# Shaping a minibinder against a YlbF family regulator

Target, a YlbF family regulator from an Oscillospiraceae bacterium, possibly a single domain: MEIMELARELGNMLKKTDVMKRAQAAEAAFQADSALQADISEYNAQQQAISSTEDEAFRTAIKERIDSLYDKIIGYPAYVEYLRANEEVSRLMNDVNEEINFAITGEHSSCGGNCSSCGGCH

Starting minibinder, 90 residues: MKRYERLIEEAEELVENGASREEVERFKEEAVSALSGKNALIASYYIDDMRDYAEVAQGKVEVLEERREAARRLYGRALQKLENLLRKLD

Modelled complex:
């Protein structure tokens, strides 16, 4: 079996995991929340506006608007779930990479990259 | 107190009356028309903040509970910034 065929089969298996299914559902909910998307859109527009503004009072007002929008955005359940689901995807992909590295080298990074939290590291 | 005293009173009444989105937008149009240049734009940003936090506090936007609880305080901060701007222009 060719390396690229195995890679495709791995991708098909990853797609079926609960982690990837959660991430797909979270992405859909994130995009479908129109109030959240409108706030993100203004947040991005104000970030562009502040970079082209020299007036100190105007820059201060824009910065405060950006802060207010950020405070609102991080409070949406759809935003929080989107971030959490993607963090789990990142952890899954790191685990997959660790298994591949083990197969290549014969060694684990036994602590997941953090030996201080793992009693089995020597 | 003088030129903008009515606007300050109206902004405070919005807080006391649990302002609707329509009431805040009507107030925004009045405030912006009474001001000029960058002051009108700065005031519109503070009023946009007031509108957004009022909607969070009123439950019109779904947010985590801790953000709803904070929304009244953050509304008050936006109001204070607007009042400071208006008093500075007197």
């Amino acid at each position: 079996m060719e390396i690229m065929e195995l890679a495709r089969e791995l991708g098909n298996m990853l797609k079926k995991t609960d982690v990837m299914k959660r991430a797909q559902a979270a992405e859909a909910a994130f995009q479908a929340d129109s109030a959240l998307q409108a706030d993100i859109s203004e947040y991005n527009a104000q970030q562009q506006a502040i970079s082209s503004t020299e007036d100190e009072a105007f820059r201060t007002a824009i910065k405060e608007r950006i802060d207010s929008l950020y405070d609102k955005i991080i409070g949406y359940p759809a935003y929080v779930e989107y971030l959490r689901a993607n963090e789990e995807v990142s952890r899954l992909m790191n685990d997959v990479n660790e298994e591949i590295n083990f197969a290549i080298t014969g060694e684990h990074s036994s602590c997941g990259g953090n030996c201080s939290s793992c009693g089995g590291c020597h | 107190m003088k030129r903008y005293e009515r606007l300050i009173e109206e902004a405070e009444e919005l807080v006391e009356n649990g302002a609707s989105r329509e009431e805040v937008e009507r107030f925004k149009e009045e405030a912006v028309s009474a001001l000029s240049g960058k002051n009108a734009l700065i005031a519109s940003y503070y009023i946009d903040d007031m509108r957004d936090y009022a909607e969070v506090a009123q439950g019109k936007v779904e947010v985590l509970e801790e953000r709803r609880e904070a929304a009244r305080r953050l509304y008050g901060r936006a109001l204070q910034k607007l009042e400071n701007l208006l008093r500075k222009l007197d």

## The site

The site was a mostly helical surface. At one end, target Ala57, Phe58, Ala61 and Ile62 formed a nonpolar patch, covered by Leu41, Ile42 and Tyr45 of the binder's helix 3. In the middle, target Arg65, Ser68 and Lys72 met binder Asp49, Asp52 and Tyr53. Farther along, a binder loop reached target Tyr76, while helix 4 made salt bridges to target Glu64 and Asp71.

All structures were predicted by computer, and all outcomes were calculated from their interfaces rather than measured. Each mutant was built on the best binder so far, called the parent, and compared with it.

## The loop and its flanking helices

The first mutant carried R67T, and computed binding went up. In helix 4, Arg67 had formed a salt bridge with target Asp71, whereas Thr67 lay against target Gly75. Binder Tyr45 gained packing with target Gln46 and binder Leu64 with target Pro77, although binder Val61 lost its contact with target Lys72. Glycine leaves the backbone accessible, and a short side chain may have let the binder settle closer there. The edit was kept.

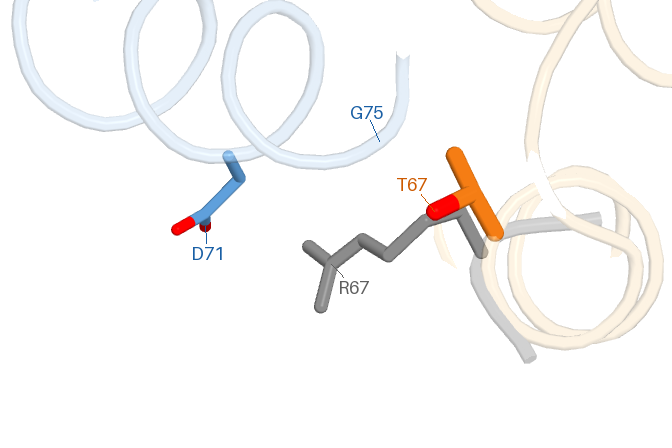
R67T beside target Asp71 and Gly75, with the old side chain in gray, the new one in orange and target residues in blue. In every panel, a dashed line is a polar contact in that particular model; a bond that most other predictions lack is treated as absent in the text.

With D49S and L64I, the modelled interaction got stronger. Binder Ser49 gave up the aspartate's salt bridge to target Arg65, kept the hydrogen bond to target Ser68 and added one to the backbone of target Glu64. In the loop, Ile64 preserved the backbone hydrogen bond and packing with target Gly75, but touched target Val80 instead of Pro77. Binder Tyr46 now rested on target Ala61 and Glu64, and binder Tyr53 hydrogen-bonded to target Asp71. These gains suggested a closer fit, though neither edit was tested alone. Both passed into the new parent.

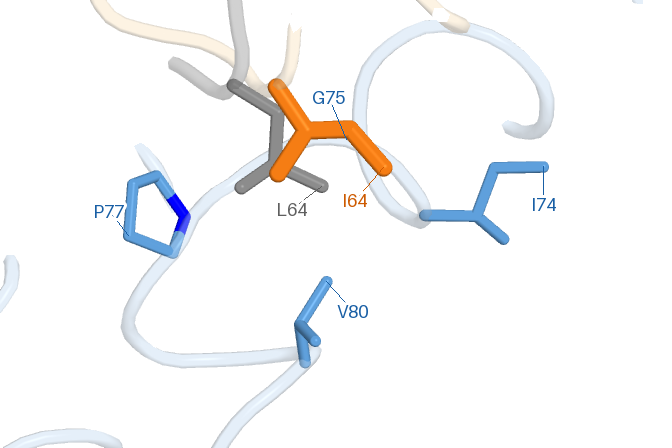
L64I with target Ile74, Gly75, Pro77 and Val80.

D48W with D52Q was predicted to be strongly deleterious. In the parent, Asp48 had packed against target Arg65, and Asp52 had formed salt bridges with target Arg65 and Lys72. The mutant could not be placed reliably, leaving its contacts unknown. Removing acids beside these basic residues, while adding a bulky indole, plausibly spoiled the match.

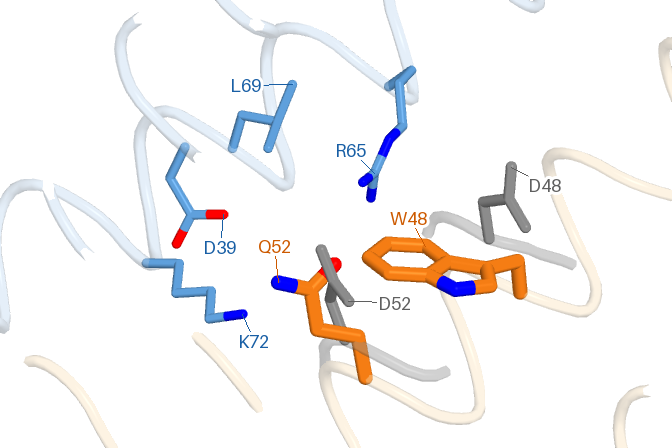
D48W and D52Q laid onto the parent's pose, near target Asp39, Arg65, Leu69 and Lys72.

The next mutant combined K38E, V61W, V63F and K81W, and computed binding went down sharply. Binder Lys38 and Lys81 had paired with target Asp55 and Glu64, respectively, while the loop valines had fitted against target Lys72, Gly75 and Tyr76. No dependable complex emerged. Charge reversal, lost salt bridges and crowding in the loop could each have contributed.

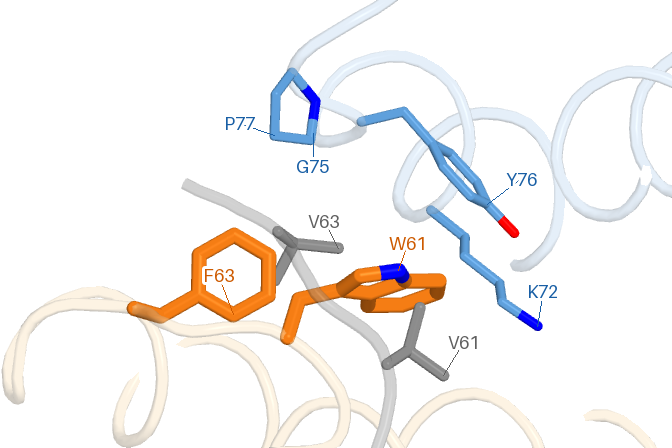
V61W and V63F laid onto the parent's pose, beside target Lys72, Gly75, Tyr76 and Pro77.

After S49H and T67Q, the modelled interface deteriorated severely. Binder Ser49 had hydrogen-bonded to target Glu64 and Ser68, and binder Thr67 had sat against target Gly75. Both replacements were larger and may have held the helices apart, but the mutant's placement was too uncertain to confirm this.

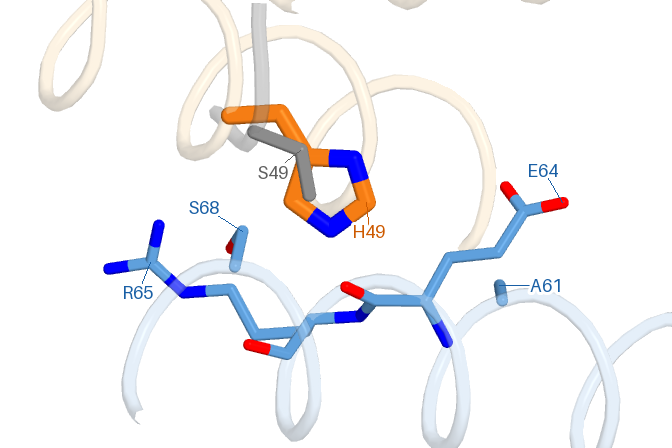
S49H among target Ala61, Glu64, Arg65 and Ser68.

Together, S49D, R51N, V63P and I64N were expected to reduce affinity greatly. Replacing binder Arg51 removed a positive charge near target Arg65, yet no trustworthy binding mode resulted. Aspartate at position 49 had been accommodated in the starting design, which cast some suspicion on the loop. There, proline could have distorted the backbone beside target Gly75, and asparagine was a polar substitute for the isoleucine touching target Val80.

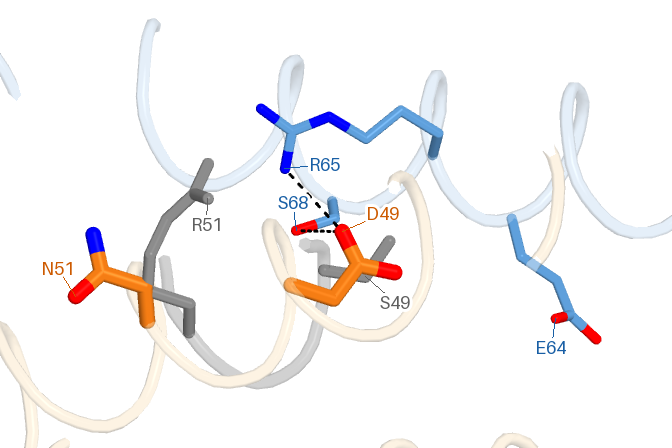
S49D and R51N near target Glu64, Arg65 and Ser68.

D52S and V61D made the modelled interaction much weaker. Binder Ser52 hydrogen-bonded to target Arg65 and touched target Ser68, but could not replace the aspartate's salt bridges. Binder Asp61 made no lasting contact where valine had packed against target Lys72 and Tyr76. Binder Ile64 and Thr67 also lost their hold on target Gly75, suggesting that the disturbance spread along the loop.

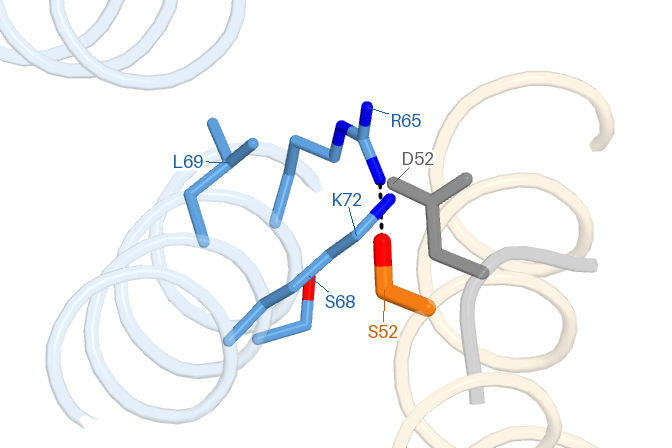
D52S with target Arg65, Ser68, Leu69 and Lys72.

## Helix 3 and the nonpolar patch

For Y45K, D48E, E62D and L74N, computed binding went down steeply. Binder Tyr45 had hydrogen-bonded to target Gln46 and spread its ring over target Ala61, Ile62 and Arg65. Binder Asp48 had also met that arginine, whereas binder Glu62 and Leu74 had only grazed the target. The new complex was unreliable, but exchanging a broad ring for a positive charge beside an arginine was a likely liability.

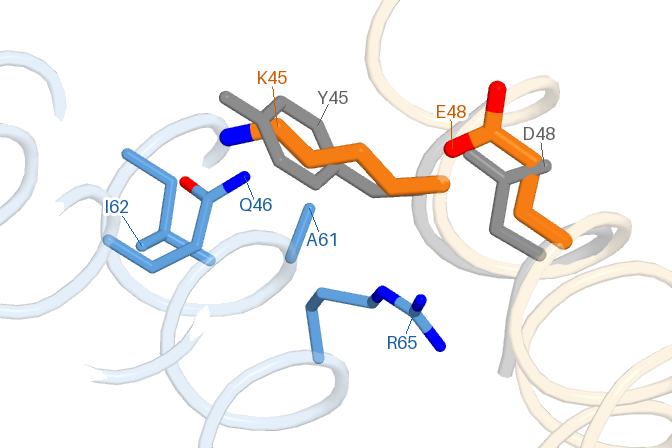
Y45K and D48E laid onto the parent's pose, with target Gln46, Ala61, Ile62 and Arg65.

The pair Y46L and E62I was predicted to be highly deleterious. Binder Tyr46 had covered target Ala61 and Glu64, while binder Glu62 lay at the fringe of the site. Leucine may have been a poor substitute for the flat ring, although the absence of a credible complex left the cause open.

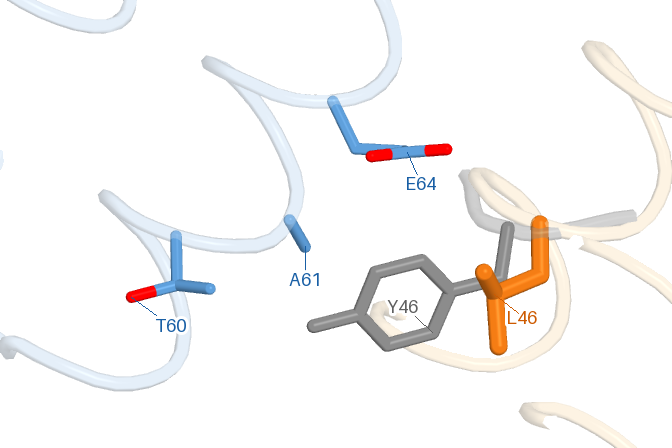
Y46L beside target Thr60, Ala61 and Glu64.

When Y45R was combined with K81Y, the modelled interface deteriorated greatly. The edits removed the binder's ring from the nonpolar patch and its lysine from the salt bridge with target Glu64. Binder Arg45 might also have been repelled by target Arg65, but no convincing arrangement was found in which to check this.

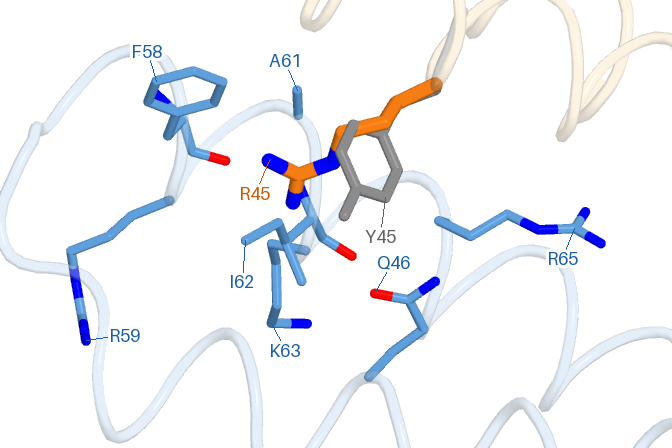
Y45R laid onto the parent's pose, among target residues including Gln46, Phe58, Ala61, Ile62 and Arg65.

The single edit L41I was predicted to be neutral. Leucine and isoleucine both leaned on target Phe58, suggesting that this contact was indifferent to where the nonpolar side chain branched. The parent retained Leu41.

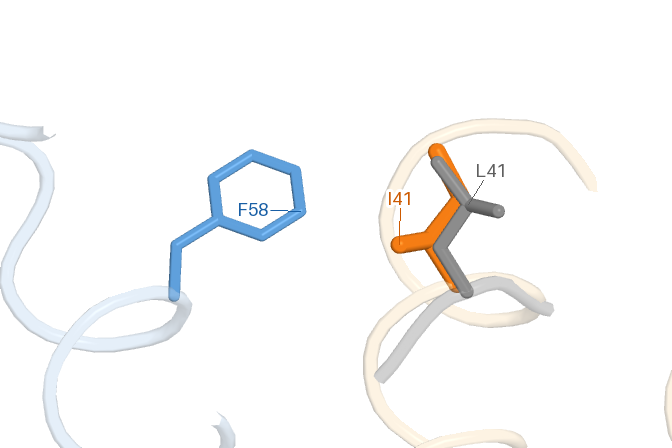
L41I next to target Phe58.

With Y45F alone, the modelled interaction became far weaker. Binder Phe45 still touched target Ala61 and Ile62, but lacked the tyrosine's hydrogen bond to target Gln46 and its packing against target Gln46 and Arg65. In this particular parent, the hydroxyl may have helped to seat the ring. The edit was not kept.

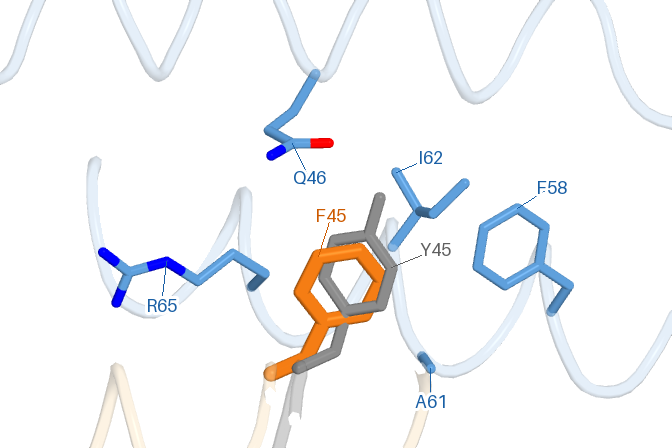
Y45F with target Gln46, Phe58, Ala61, Ile62 and Arg65.

A mutant carrying I42L, Y45F, E83I and L85F was expected to enhance affinity. Here binder Phe45, still without the hydrogen bond, packed against target Gln46, Ala61, Ile62 and Arg65 and also reached target Phe58. Binder Leu42 held target Ala57 and Phe58 but relinquished target Ala61. In helix 4, positions 83 and 85 made no persistent target contact before or after.

The same phenylalanine thus fared differently in a different setting. Its companion edits may have allowed the ring to sit more fully on the patch, but none could be credited individually. All four were carried forward.

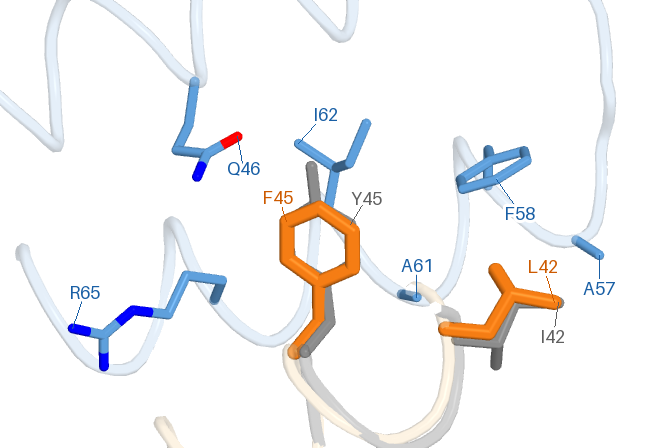
I42L and Y45F with target Gln46, Ala57, Phe58, Ala61, Ile62 and Arg65.

L42I with L74S left computed binding essentially unchanged. Binder Ile42 regained target Ala61, and binder Ser74 lost the leucine's marginal contact with target Asp71. Elsewhere, binder Lys38 gained packing on target Asp55, while binder Ser49 lost its hydrogen bond to the backbone of target Glu64. The result argued against Leu42 being the sole source of the preceding gain. The parent stayed as it was.

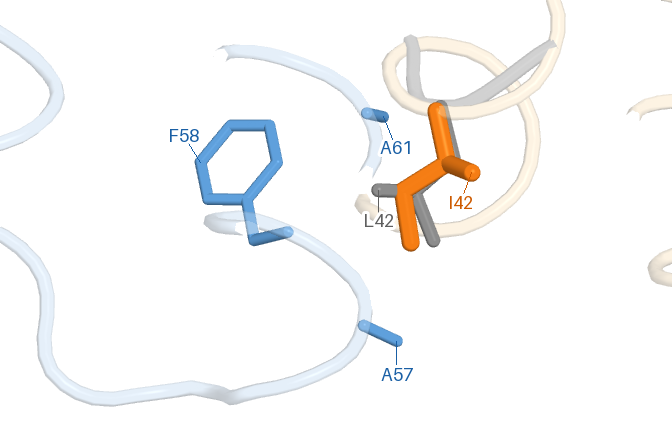
L42I beside target Ala57, Phe58 and Ala61.

## The target surface from Glu64 to Gly75

Y46R and D52E were predicted to be strongly deleterious. Binder Arg46 traded the tyrosine's packing on target Ala61 and Glu64 for a salt bridge with that glutamate, and binder Glu52 kept the aspartate's charge partners. However, binder Phe45 lost target Phe58, binder Asp48 stopped packing against target Arg65, and binder Ser49 lost its bond to the backbone of target Glu64. The added salt bridge apparently could not compensate for a looser fit along helix 3.

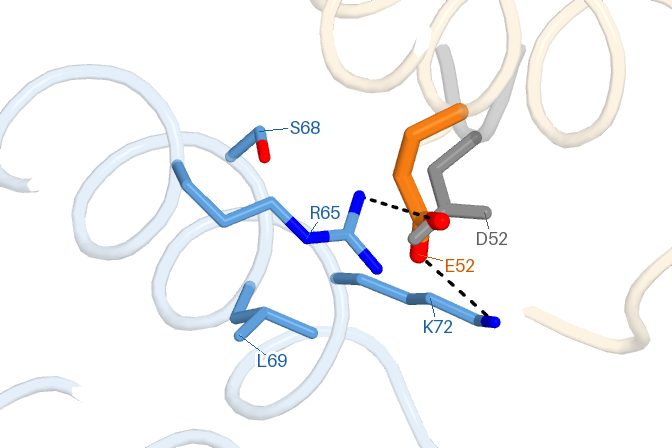
D52E near target Arg65, Ser68, Leu69 and Lys72.

With Y46F, D48E, S49N and E62F, the modelled interface deteriorated badly. The binder shifted on the target, and none of the new residues held a stable contact. The parent's interactions from positions 46, 48 and 49 to target Ala61, Glu64, Arg65 and Ser68 disappeared, as did the packing of binder Asp52 on target Lys72 and binder Tyr53 on target Asp71. Several modest changes on one helical face may have added up to a poor fit.

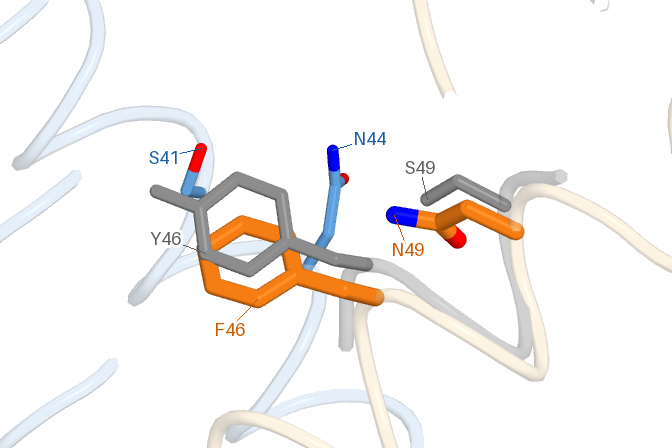
Y46F and S49N near target Ser41 and Asn44, with the parent laid onto the mutant's pose.

Y46K together with A78L was expected to reduce affinity substantially. Binder Tyr46 had lain across target Ala61 and Glu64, and binder Ala78 had just brushed the same glutamate. Although lysine offered a complementary charge, the mutant found no well-defined position. Loss of the ring, added bulk on helix 4, or both may have been responsible.

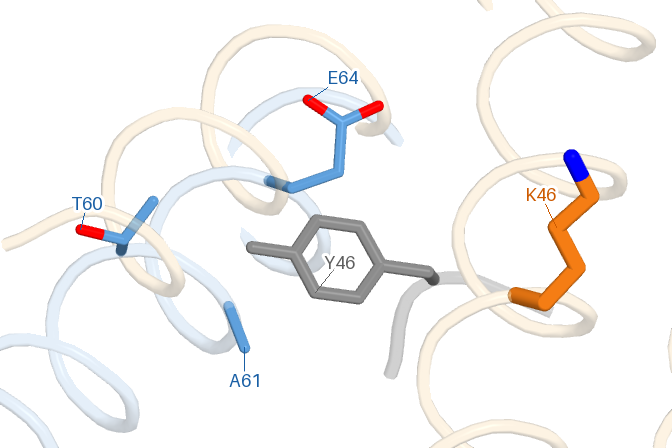
Y46K laid onto the parent's pose, beside target Thr60, Ala61 and Glu64.

On introducing I64P, computed binding went down markedly. Binder Ile64 had packed against target Gly75 and Val80 and shared a backbone hydrogen bond with that glycine. Proline lacks an amide hydrogen and restricts the backbone, so it may have broken the bond or bent the loop away. The predicted complex was too doubtful to distinguish these possibilities.

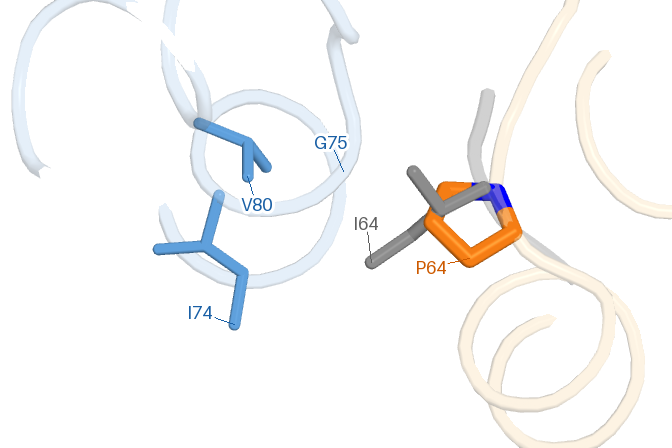
I64P laid onto the parent's pose, near target Ile74, Gly75 and Val80.

## The whole interface

The best design carried I42L, Y45F, D49S, L64I, R67T, E83I and L85F. Its modelled interaction was far stronger than that of the starting design, and its interface was predicted with confidence.

Final sequence: MKRYERLIEEAEELVENGASREEVERFKEEAVSALSGKNALLASFYIDSMRDYAEVAQGKVEVIEETREAARRLYGRALQKLINFLRKLD

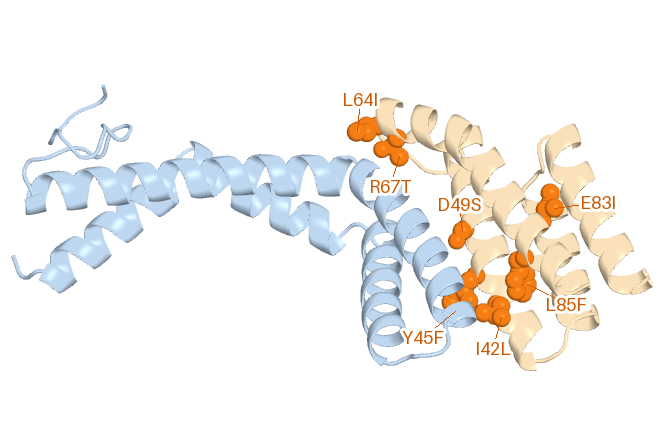
The final complex, with the target in pale blue, the binder in pale orange and side chains that differ from the start as orange spheres.

## What this target wants from a binder

Over the target's nonpolar patch, the predictions favored leucine or isoleucine at binder positions 41 and 42, an aromatic ring at 45 and tyrosine at 46. Phenylalanine at 45 was favored only in company with other edits. Every mutant with lysine or arginine at 45 or 46 fared much worse, although each carried additional changes.

In the polar middle, the preferred designs placed a small hydrogen-bonding residue, Ser49, against the target backbone and target Ser68, and a short acid, Asp52, between target Arg65 and Lys72. Binder Asp48 and Tyr53 supported this region, while binder Lys38 and Lys81 paired with target Asp55 and Glu64.

Around target Gly75, the predictions favored compact side chains, namely binder Val61, Val63, Ile64 and Thr67, with the backbone at 64 free to hydrogen-bond. They argued directly against proline at 64 and, through combined edits, against bulky or charged replacements for the loop valines, larger residues at 49, and trading close packing for an extra salt bridge.